Scientist: The target is a JAB domain-containing protein from Bacteroidota: MQLKLDQYDILIHPEPLAILEKFTQNKPKLPEAGGVILGKIIDGQINITKLSVPTPLDRCSRTNFERHKTSAQIILDYEFYNSNGQTVYLGEWHTHPEPFPTPSGTDLKMIDSQFRNNDLRTDFLLLVIKGTSGMYLRMVNNKGFRELRLTL

The starting binder is a nanobody: QVQLVESGGGLVQAGGSLRLSCAASGATVSDYTATWFRQAPGKEREFVAAVLQLTGKTTYLPSVKGRFTISRDNAKNTVYLQMSSLKPEDTAVYYCGGMQIVSDRGFGFFQYWGQGTQVTVSS

Computed backbone of the complex, before any changes:
């Protein structure tokens, strides 16, 4: 899936898209799912190449998803190692049960605070929220933030 | 707050050796993936070496593999880059860094950087 967000070209690879679809909260009892977004920058294009998936070590509830710290570090390290340092942390993803997701105030505070208090190898941070019929994407960078709402 | 402080840079003749040190405070070196990057004048910052947090496996830029060794000293809370068989093309500012997931709550990823130390390899 090719996206344009202001000056940025974003390519979401097939495997990340399949993960977002697989964990969509399209049944009443499905908990929130989430994980880390990994990828690489090639010729100024942001390539989202991997999403971590929920594990039994994660904590999930109807209103919250907490991805396990050590499991996320292992996945980050594995992809970094196997790419000779090219595949890096780009942000976080999670699901909402509504068709067209809206980020919570907590979601917005976390991404904004994380960007301000960090000297990232990339000059941005991503949040992806998958709803049942759409997707929300937010980028925070030095110019502030940009967002995109998609019908899928 | 995490601070990384490099030392050990300098001027060295081709074929020589240097050991760079990266002293950490505010984080424990065994709790993050430690890295070295370098930047030559007019060039982009280039990955050099890493030691992975959990496994201790190392990976290197192909052009330095076999010449450079990254290691951790947990007792001194310090990361090293042992450089040998140095070449003029190794001339750069060397930055130590770290990559750490610190929280179970989203966006708990941090990237750490040192200030840089100059390495100059004369022919």
């Amino acid at each position: 899936m090719q996206l344009k967000l202001d000056q940025y070209d974003i390519l979401i690879h097939p495997e990340p898209l399949a993960i977002l679809e697989k964990f969509t909260q399209n049944k009443p009892k499905l908990p929130e799912a989430g994980g880390v977004i990994l990828g690489k920058i090639i010729d100024g294009q942001i390539n989202i190449t991997k999403l971590s998936v929920p594990t039994p070590l994660d904590r999930c509830s109807r209103t919250n998803f907490e991805r396990h710290k050590t499991s996320a570090q292992i996945i980050l390290d594995y992809e970094f190692y196997n790419s000779n340092g090219q595949t890096v942390y780009l942000g976080e993803w999670h699901t909402h049960p509504e068709p067209f997701p809206t980020p919570s105030g907590t979601d917005l505070k976390m991404i904004d605070s994380q960007f301000r208090n960090n000297d990232l190898r990339t000059d941005f941070l991503l949040l992806v929220i998958k709803g049942t019929s759409g997707m929300y994407l937010r980028m925070v960078n030095n110019k502030g933030f940009r967002e995109l709402r998609l019908t899928l | 707050q995490v601070q990384l402080v490099e030392s050990g840079g300098g001027l060295v003749q081709a074929g020589g050796s240097l050991r760079l040190s990266c002293a950490a405070s505010g984080a424990t070196v065994s709790d993050y993936t430690a890295t070295w990057f370098r930047q030559a004048p007019g060039k982009e910052r280039e990955f050099v070496a890493a030691v992975l947090q959990l496994t201790g496996k190392t990976t290197y830029l192909p052009s330095v593999k076999g010449r450079f060794t990254i290691s951790r000293d947990n007792a001194k809370n310090t990361v090293y880059l042992q450089m040998s068989s140095l070449k003029p093309e190794d001339t750069a500012v060397y930055y130590c860094g770290g990559m750490q997931i610190v929280s179970d709550r989203g966006f708990g990823f941090f990237q750490y950087w040192g200030q840089g130390t100059q390495v100059t390899v004369s022919s």

With residues numbered sequentially along each chain, how does it sit?

Colleague: All the structures and binding changes here are computed predictions, not observations. CDR3 supplies much of the interface: its Phe107 nestles among target residues including Met110, Ile111 and Leu125, while its Phe109 meets target Leu76, Tyr89 and Leu120. CDR2 lies along the target helix bearing Asp77 and Tyr81, and framework Phe37 and Trp113 touch target Arg121.

Scientist: Is swapping binder Met99 to Val and Phe107 to Asp favourable for binding?

Colleague: It is predicted to be very unfavourable. Met99 touches target Phe80, and Phe107 fills a largely hydrophobic pocket; the variant has no reliable pose. Burying a charge in place of that ring is probably costly, though the trial doesn't separate the swaps.

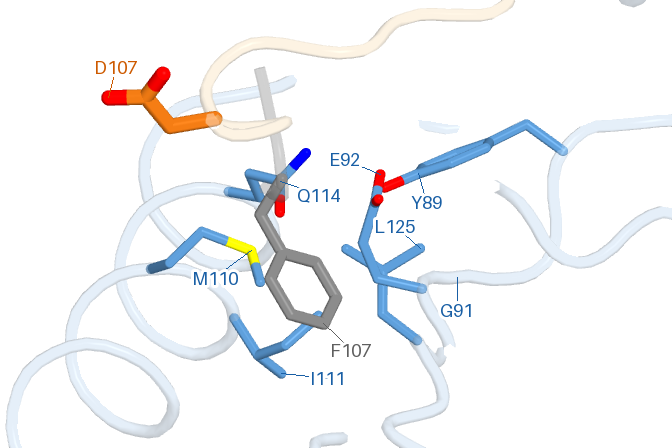
Phe107 to Asp, old side chain gray and new orange, with target residues including Met110, Ile111 and Leu125 in blue. In every panel, a dashed line is a polar contact in that particular model; the discussion ignores those that don't recur across predictions.

Scientist: Do binder Thr59 to Trp and Gln111 to His strengthen or weaken binding?

Colleague: They are predicted to weaken it greatly. Thr59 rests against target Tyr81, and Gln111 follows the target loop from Asn118 to Leu120. Either new ring might fit poorly, but the variant's placement is too uncertain to tell.

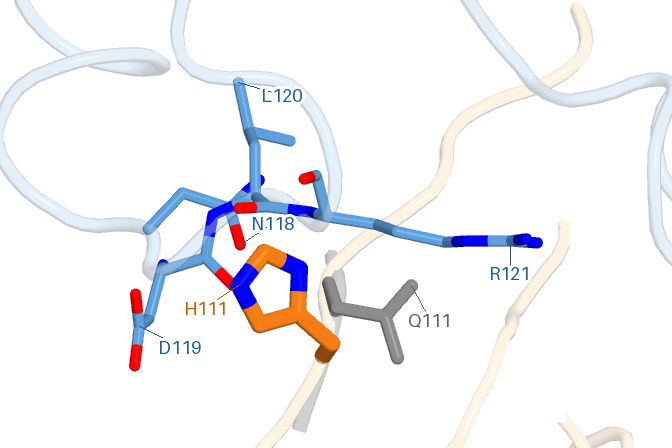
Gln111 to His, laid onto the earlier pose, beside target Asn118 to Arg121.

Scientist: With binder Ser103 to Ile and Phe109 to Tyr, is binding increased, decreased or unchanged?

Colleague: Sharply decreased, in the prediction. Ser103 makes a backbone hydrogen bond to target Arg67, and Phe109 has mostly nonpolar neighbours. No dependable pose emerges. The added hydroxyl may be hard to bury, or branched isoleucine may disturb the loop.

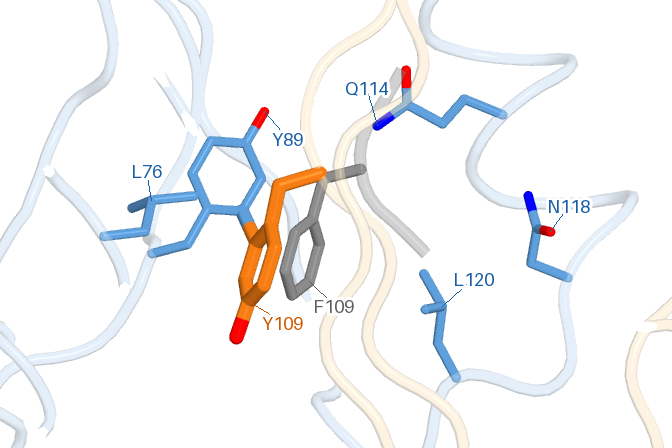
Phe109 to Tyr, with target Leu76, Tyr89 and Leu120.

Scientist: Is binder Leu54 to Ser with Phe109 to His an upgrade?

Colleague: More of a predicted sidegrade, so the starting design remains the incumbent. Ser54 keeps leucine's contact with target Ile74 and adds hydrogen bonding to target Asp77. His109 retains only Tyr89 of phenylalanine's target partners. Gains in one place may offset losses in the other, although contacts also shift elsewhere.

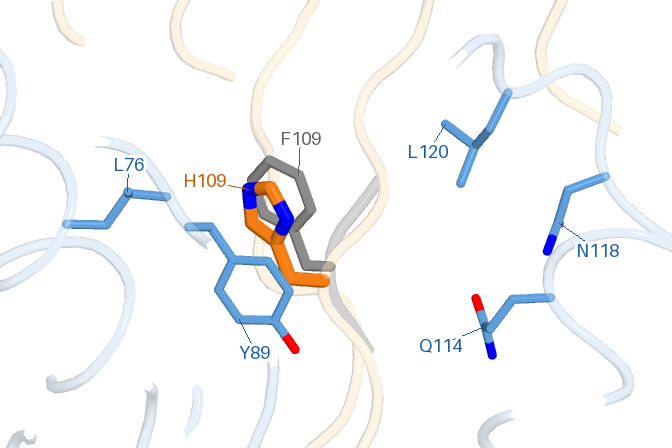
Phe109 to His, with target Leu76, Tyr89 and Leu120.

Scientist: With binder Gln100 to Ser and Gly108 to Gln, does it bind more or less avidly?

Colleague: Far less avidly, as modelled. Both original residues only graze the target, and the variant cannot be placed reliably, so contacts don't explain this. Glycine may permit a loop shape that glutamine resists.

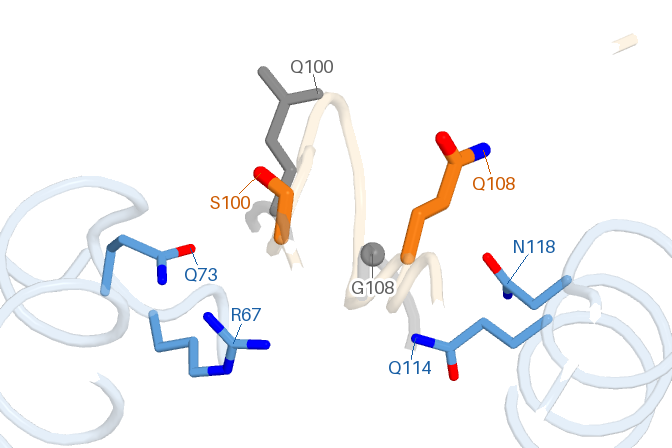
Gly108 to Gln and Gln100 to Ser, with target Arg67, Gln73 and Gln114.

Scientist: If we swap binder Gln111 to Glu, does it hold on any differently?

Colleague: Yes, it is predicted to hold on better, and becomes the incumbent. Glu111 keeps the backbone hydrogen bond to target Asn118 and the contact with target Leu120. It gives up target Asp119 but engages target Arg121 through a salt bridge and a hydrogen bond to its backbone. A negative charge of nearly unchanged shape seems to suit that arginine.

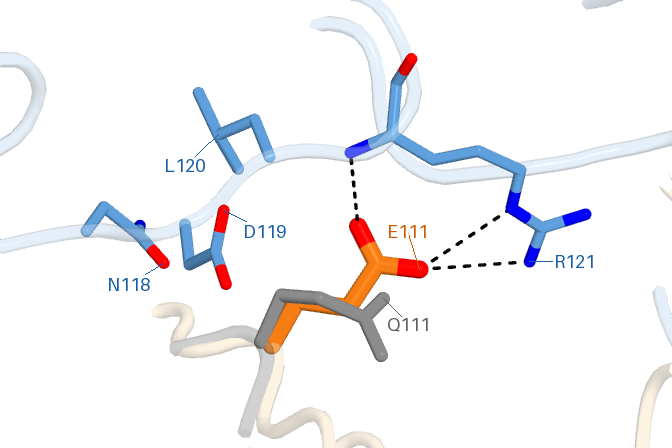
Gln111 to Glu, with target Asn118, Leu120 and Arg121.

Scientist: Is binder Phe110 to Trp favourable or unfavourable?

Colleague: Strongly unfavourable, by prediction. Phenylalanine lies against target Gln114 and Asn117, whereas tryptophan merely brushes target Gln114 and Asn118. Binder Phe47 also loses touch with target Gly85. The larger ring apparently cannot settle on the same surface.

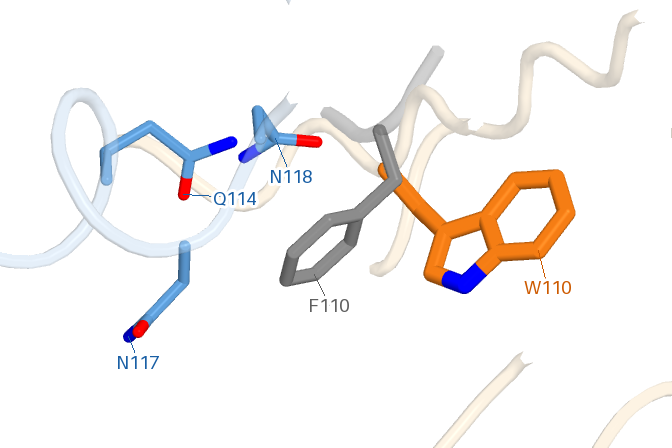
Phe110 to Trp, with target Gln114, Asn117 and Asn118.

Scientist: Would binder Ile101 to Asn and Val102 to Lys strengthen or weaken binding?

Colleague: They are expected to weaken it severely. Ile101 leans on target Lys69, Ala72 and Leu76, while Val102 hardly reaches that lysine. The variant finds no convincing pose. It may suffer from losing nonpolar contact with the helix, or from bringing like charges together.

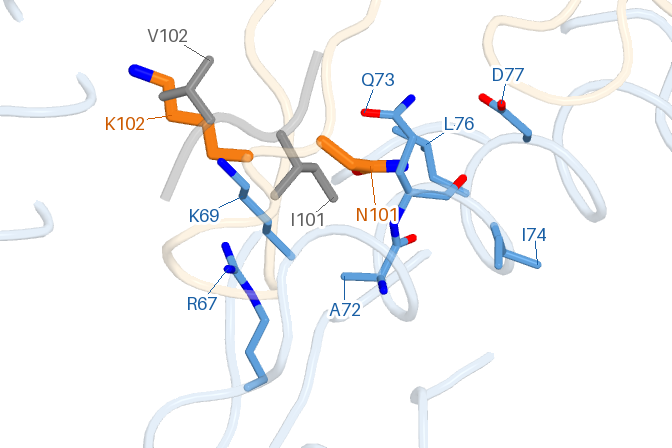
Ile101 to Asn and Val102 to Lys, laid onto the earlier pose, near target Lys69, Ala72 and Leu76.

Scientist: How would you classify binding after binder Thr33 to Val and Arg105 to Val?

Colleague: Predicted binding is greatly decreased. Thr33 hydrogen-bonds to target Asp77, and Arg105 forms a salt bridge with target Glu66. The new pose is unresolved, but valine can supply neither interaction, a plausible cause.

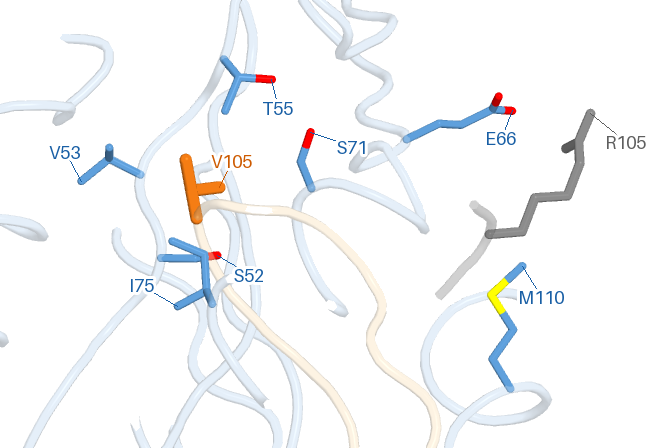
Arg105 to Val, laid onto the earlier pose, with target residues including Glu66 and Met110.

Scientist: Is binder Leu54 to Gln with Phe109 to His an upgrade?

Colleague: No, a large predicted downgrade. The swaps remove leucine from beside target Ile74 and phenylalanine from beside target Leu76, Tyr89 and Leu120, leaving no trustworthy pose. His109 is tolerated alongside Ser54, so perhaps glutamine cannot compensate as serine does. The background also differs, since it now carries Glu111.

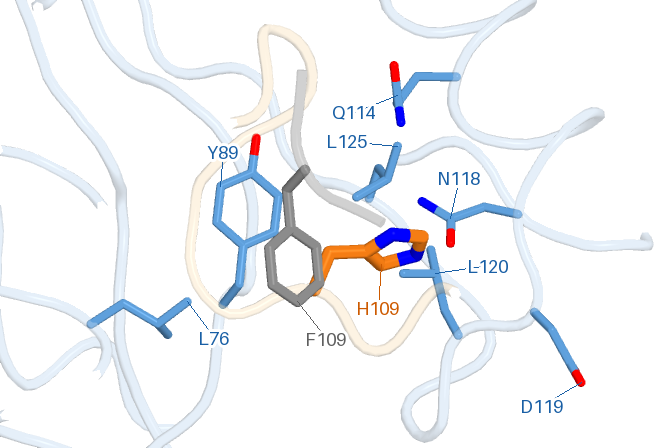
Phe109 to His, laid onto the earlier pose, among target Leu76, Tyr89 and Leu120.

Scientist: Does the variant with binder Leu54 to Tyr and Met99 to Phe bind more or less avidly?

Colleague: More avidly, in the prediction, and both swaps join the incumbent. Tyr54 keeps the contact with target Ile74, extends to target Gln73 and hydrogen-bonds to target Thr70. Phe99 loses methionine's backbone hydrogen bond to target Gln73 but touches target Leu76 as well as Phe80. Both rings appear to cover more of the helix, though neither can take sole credit.

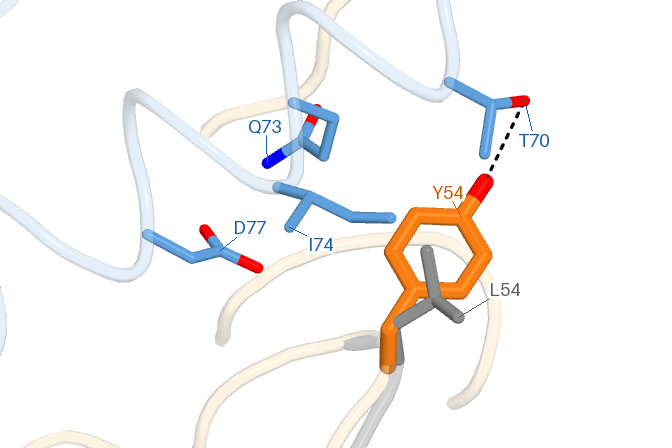
Leu54 to Tyr, with target Thr70, Gln73 and Ile74.

Scientist: If we swap binder Asp104 to Tyr and Gly108 to Ser, does its hold change?

Colleague: Yes, it is predicted to lose much of its hold. Asp104 hydrogen-bonds to the target backbone at Arg67 and Lys69, despite the like charge of target Glu66 nearby. The variant has no settled pose. Losing that anchoring, or crowding the glycine position, may outweigh any relief of repulsion.

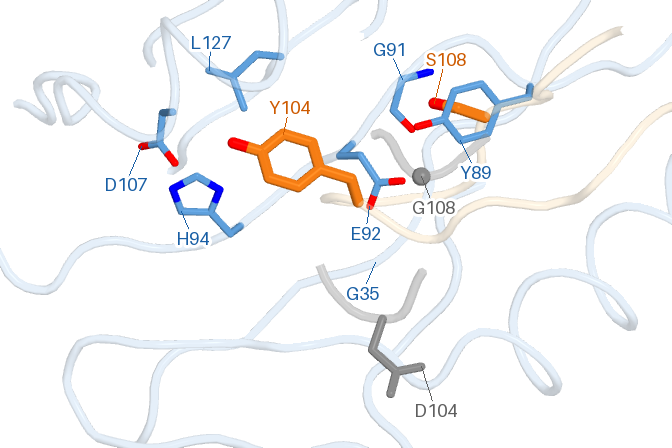
Asp104 to Tyr and Gly108 to Ser, laid onto the earlier pose, with target Tyr89, Glu92 and His94.

Scientist: Are binder Gly106 to Pro and Phe110 to Gln favourable or unfavourable?

Colleague: Favourable, as computed, and both carry forward. Proline rests against target Glu92 and Met110, which glycine only skims, and may stiffen the loop. Gln110 trades ring contacts with target Gln114 and Asn117 for a hydrogen bond to the latter's backbone. Binder Ile101 also gains contact with target Gln73 and Tyr89. Either swap could drive the gain.

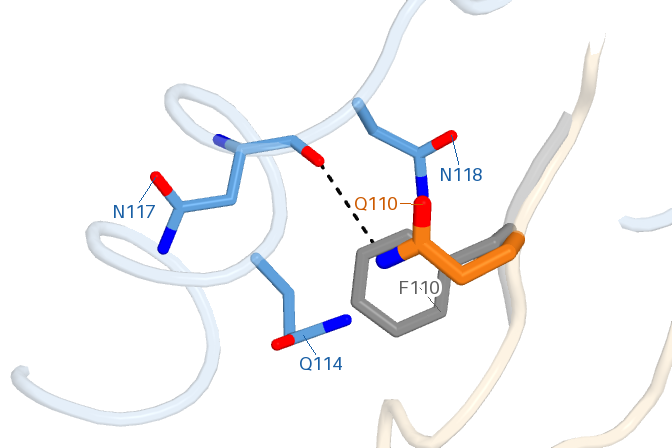
Phe110 to Gln, with target Gln114, Asn117 and Asn118.

Scientist: Do binder Asp104 to Ser and Phe109 to Leu strengthen or weaken binding?

Colleague: They weaken predicted binding considerably. Ser104 still bonds to the target backbone at Arg67 and Lys69, but binder Ser103 and Arg105 lose their backbone bonds to that arginine. Leu109 keeps target Leu76, Tyr89 and Asn118 while losing Leu120 and Gln114. Despite some gains elsewhere, CDR3 seems less well seated.

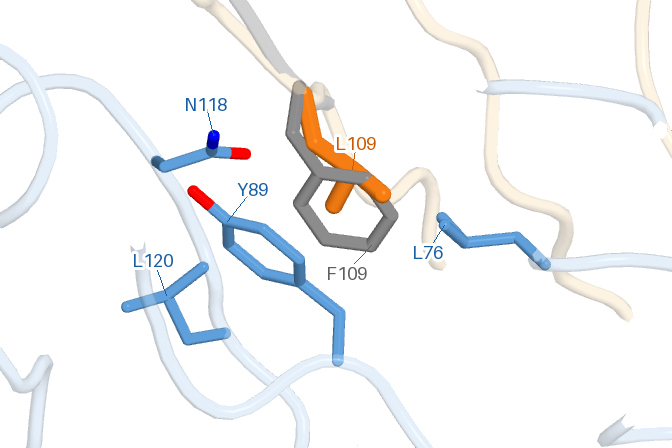
Phe109 to Leu, with target Leu76, Tyr89 and Leu120.

Scientist: Is binding increased, decreased or unchanged by binder Ser103 to Arg and Phe107 to Pro?

Colleague: Heavily decreased, according to the prediction, and the pose changes. Arg103 meets target Tyr78, where serine bonded to target Arg67, and Pro107 makes no lasting contact. Proline lacks both the aromatic ring and a backbone hydrogen donor, so it probably cannot anchor the pocket.

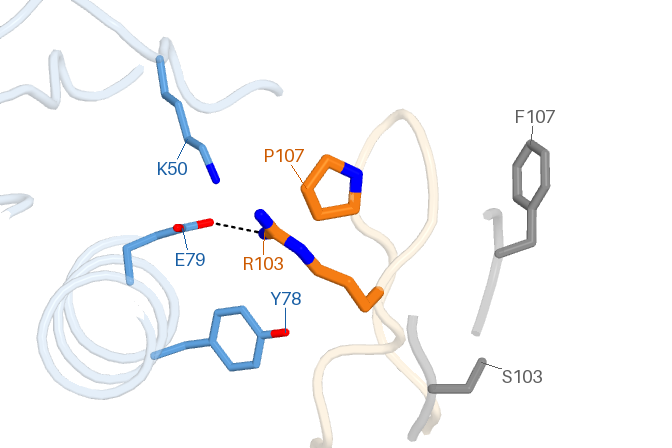
Phe107 to Pro and Ser103 to Arg, with the old binder laid onto the new pose, near target Lys50, Tyr78 and Glu79.

Scientist: Is binder Ser103 to Asp with Phe109 to Asp an upgrade?

Colleague: No, a steep downgrade in predicted binding, with no credible pose. In the incumbent's arrangement, Asp109 would put a charge where the ring meets target Leu76 and Leu120. Asp103, replacing the serine bonded to target Arg67, would add another beside binder Asp104. Either could hurt.

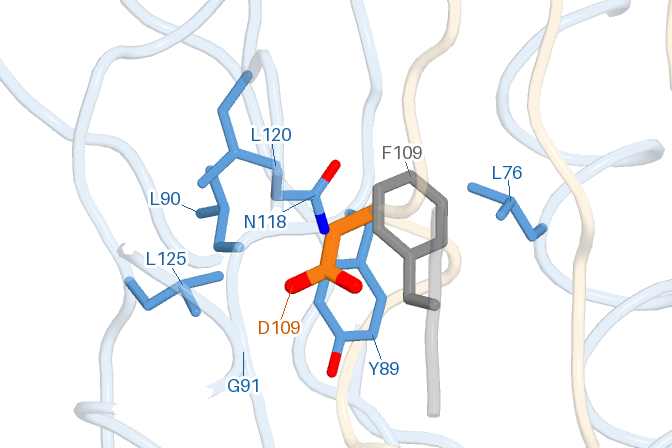
Phe109 to Asp, laid onto the earlier pose, among target Leu76, Tyr89 and Leu120.

Scientist: With binder Phe99 to Ser, does it bind more or less avidly?

Colleague: It is expected to bind far less avidly. Phe99 covers target Leu76 and Phe80, and without it the binder's placement becomes uncertain. This lone swap suggests the patch needs nonpolar bulk, which methionine also offers and serine lacks.

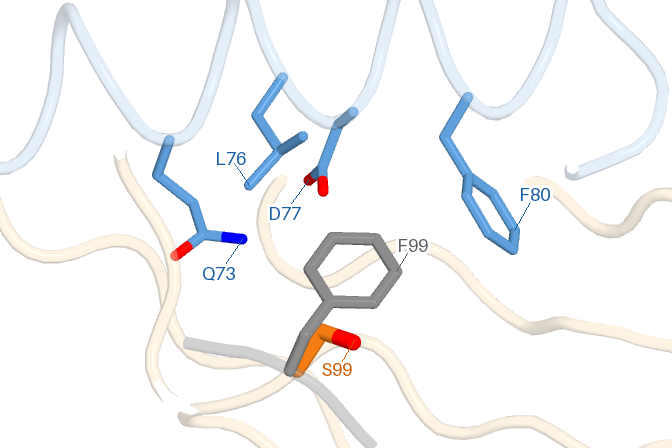
Phe99 to Ser, laid onto the earlier pose, with target Leu76 and Phe80.

Scientist: If we swap binder Thr35 to Asn and Glu111 to Ile, does it hold on differently?

Colleague: Yes, its predicted hold is weaker. Thr35 sits against target Phe80, which Asn35 scarcely reaches. Ile111 loses glutamate's hydrogen bonds to target Asn118 and Arg121, and binder Phe37, Phe109 and Gln110 also lose contacts along that stretch. Polar anchoring there may help seat the neighbours.

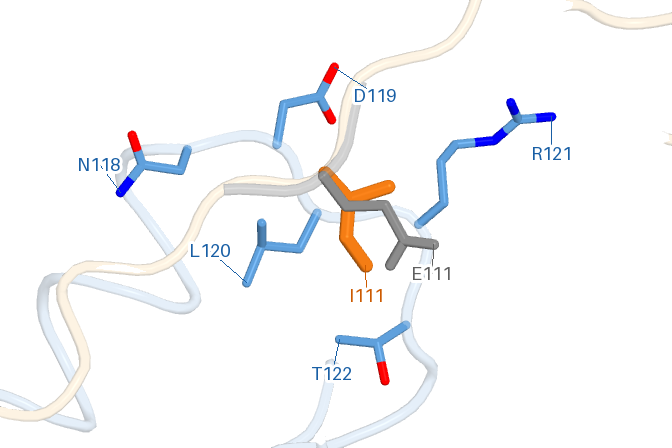
Glu111 to Ile, with target Asn118, Leu120 and Arg121.

Scientist: Which design comes out best overall?

Colleague: The incumbent carrying Leu54 to Tyr, Met99 to Phe, Gly106 to Pro, Phe110 to Gln and Gln111 to Glu. Its interface is confidently modelled, and it is predicted to bind far better than the start. Its sequence is: QVQLVESGGGLVQAGGSLRLSCAASGATVSDYTATWFRQAPGKEREFVAAVLQYTGKTTYLPSVKGRFTISRDNAKNTVYLQMSSLKPEDTAVYYCGGFQIVSDRPFGFQEYWGQGTQVTVSS

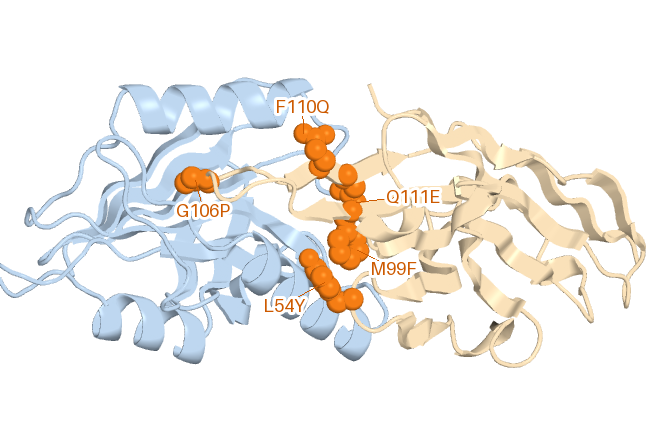
The final complex, target pale blue and binder pale orange, with side chains that differ from the start as orange spheres.

Scientist: So what does this target want from a binder?

Colleague: The predictions favour an aromatic core in CDR3: Phe107 in the pocket by target Met110 and Leu125, Phe109 against target Leu76, Tyr89 and Leu120, and Phe99 over target Leu76 and Phe80. Binder Ile101 and Tyr54 extend the coverage of the target helix.

Around that core, they favour polar partners: binder Thr33 for target Asp77, binder Asp104 for the target backbone at Arg67 and Lys69, and binder Glu111 for the target loop at Arg121. The final model keeps that glutamate's hydrogen bonds, though not its salt bridge. Binder Pro106 and Gln110 are favoured as a pair.

They argue against serine at binder position 99 and tryptophan at 110. Less directly, because those swaps come paired, they discourage charge at 107 or 109, proline at 107, replacing Gly108, and making the polar anchors hydrophobic.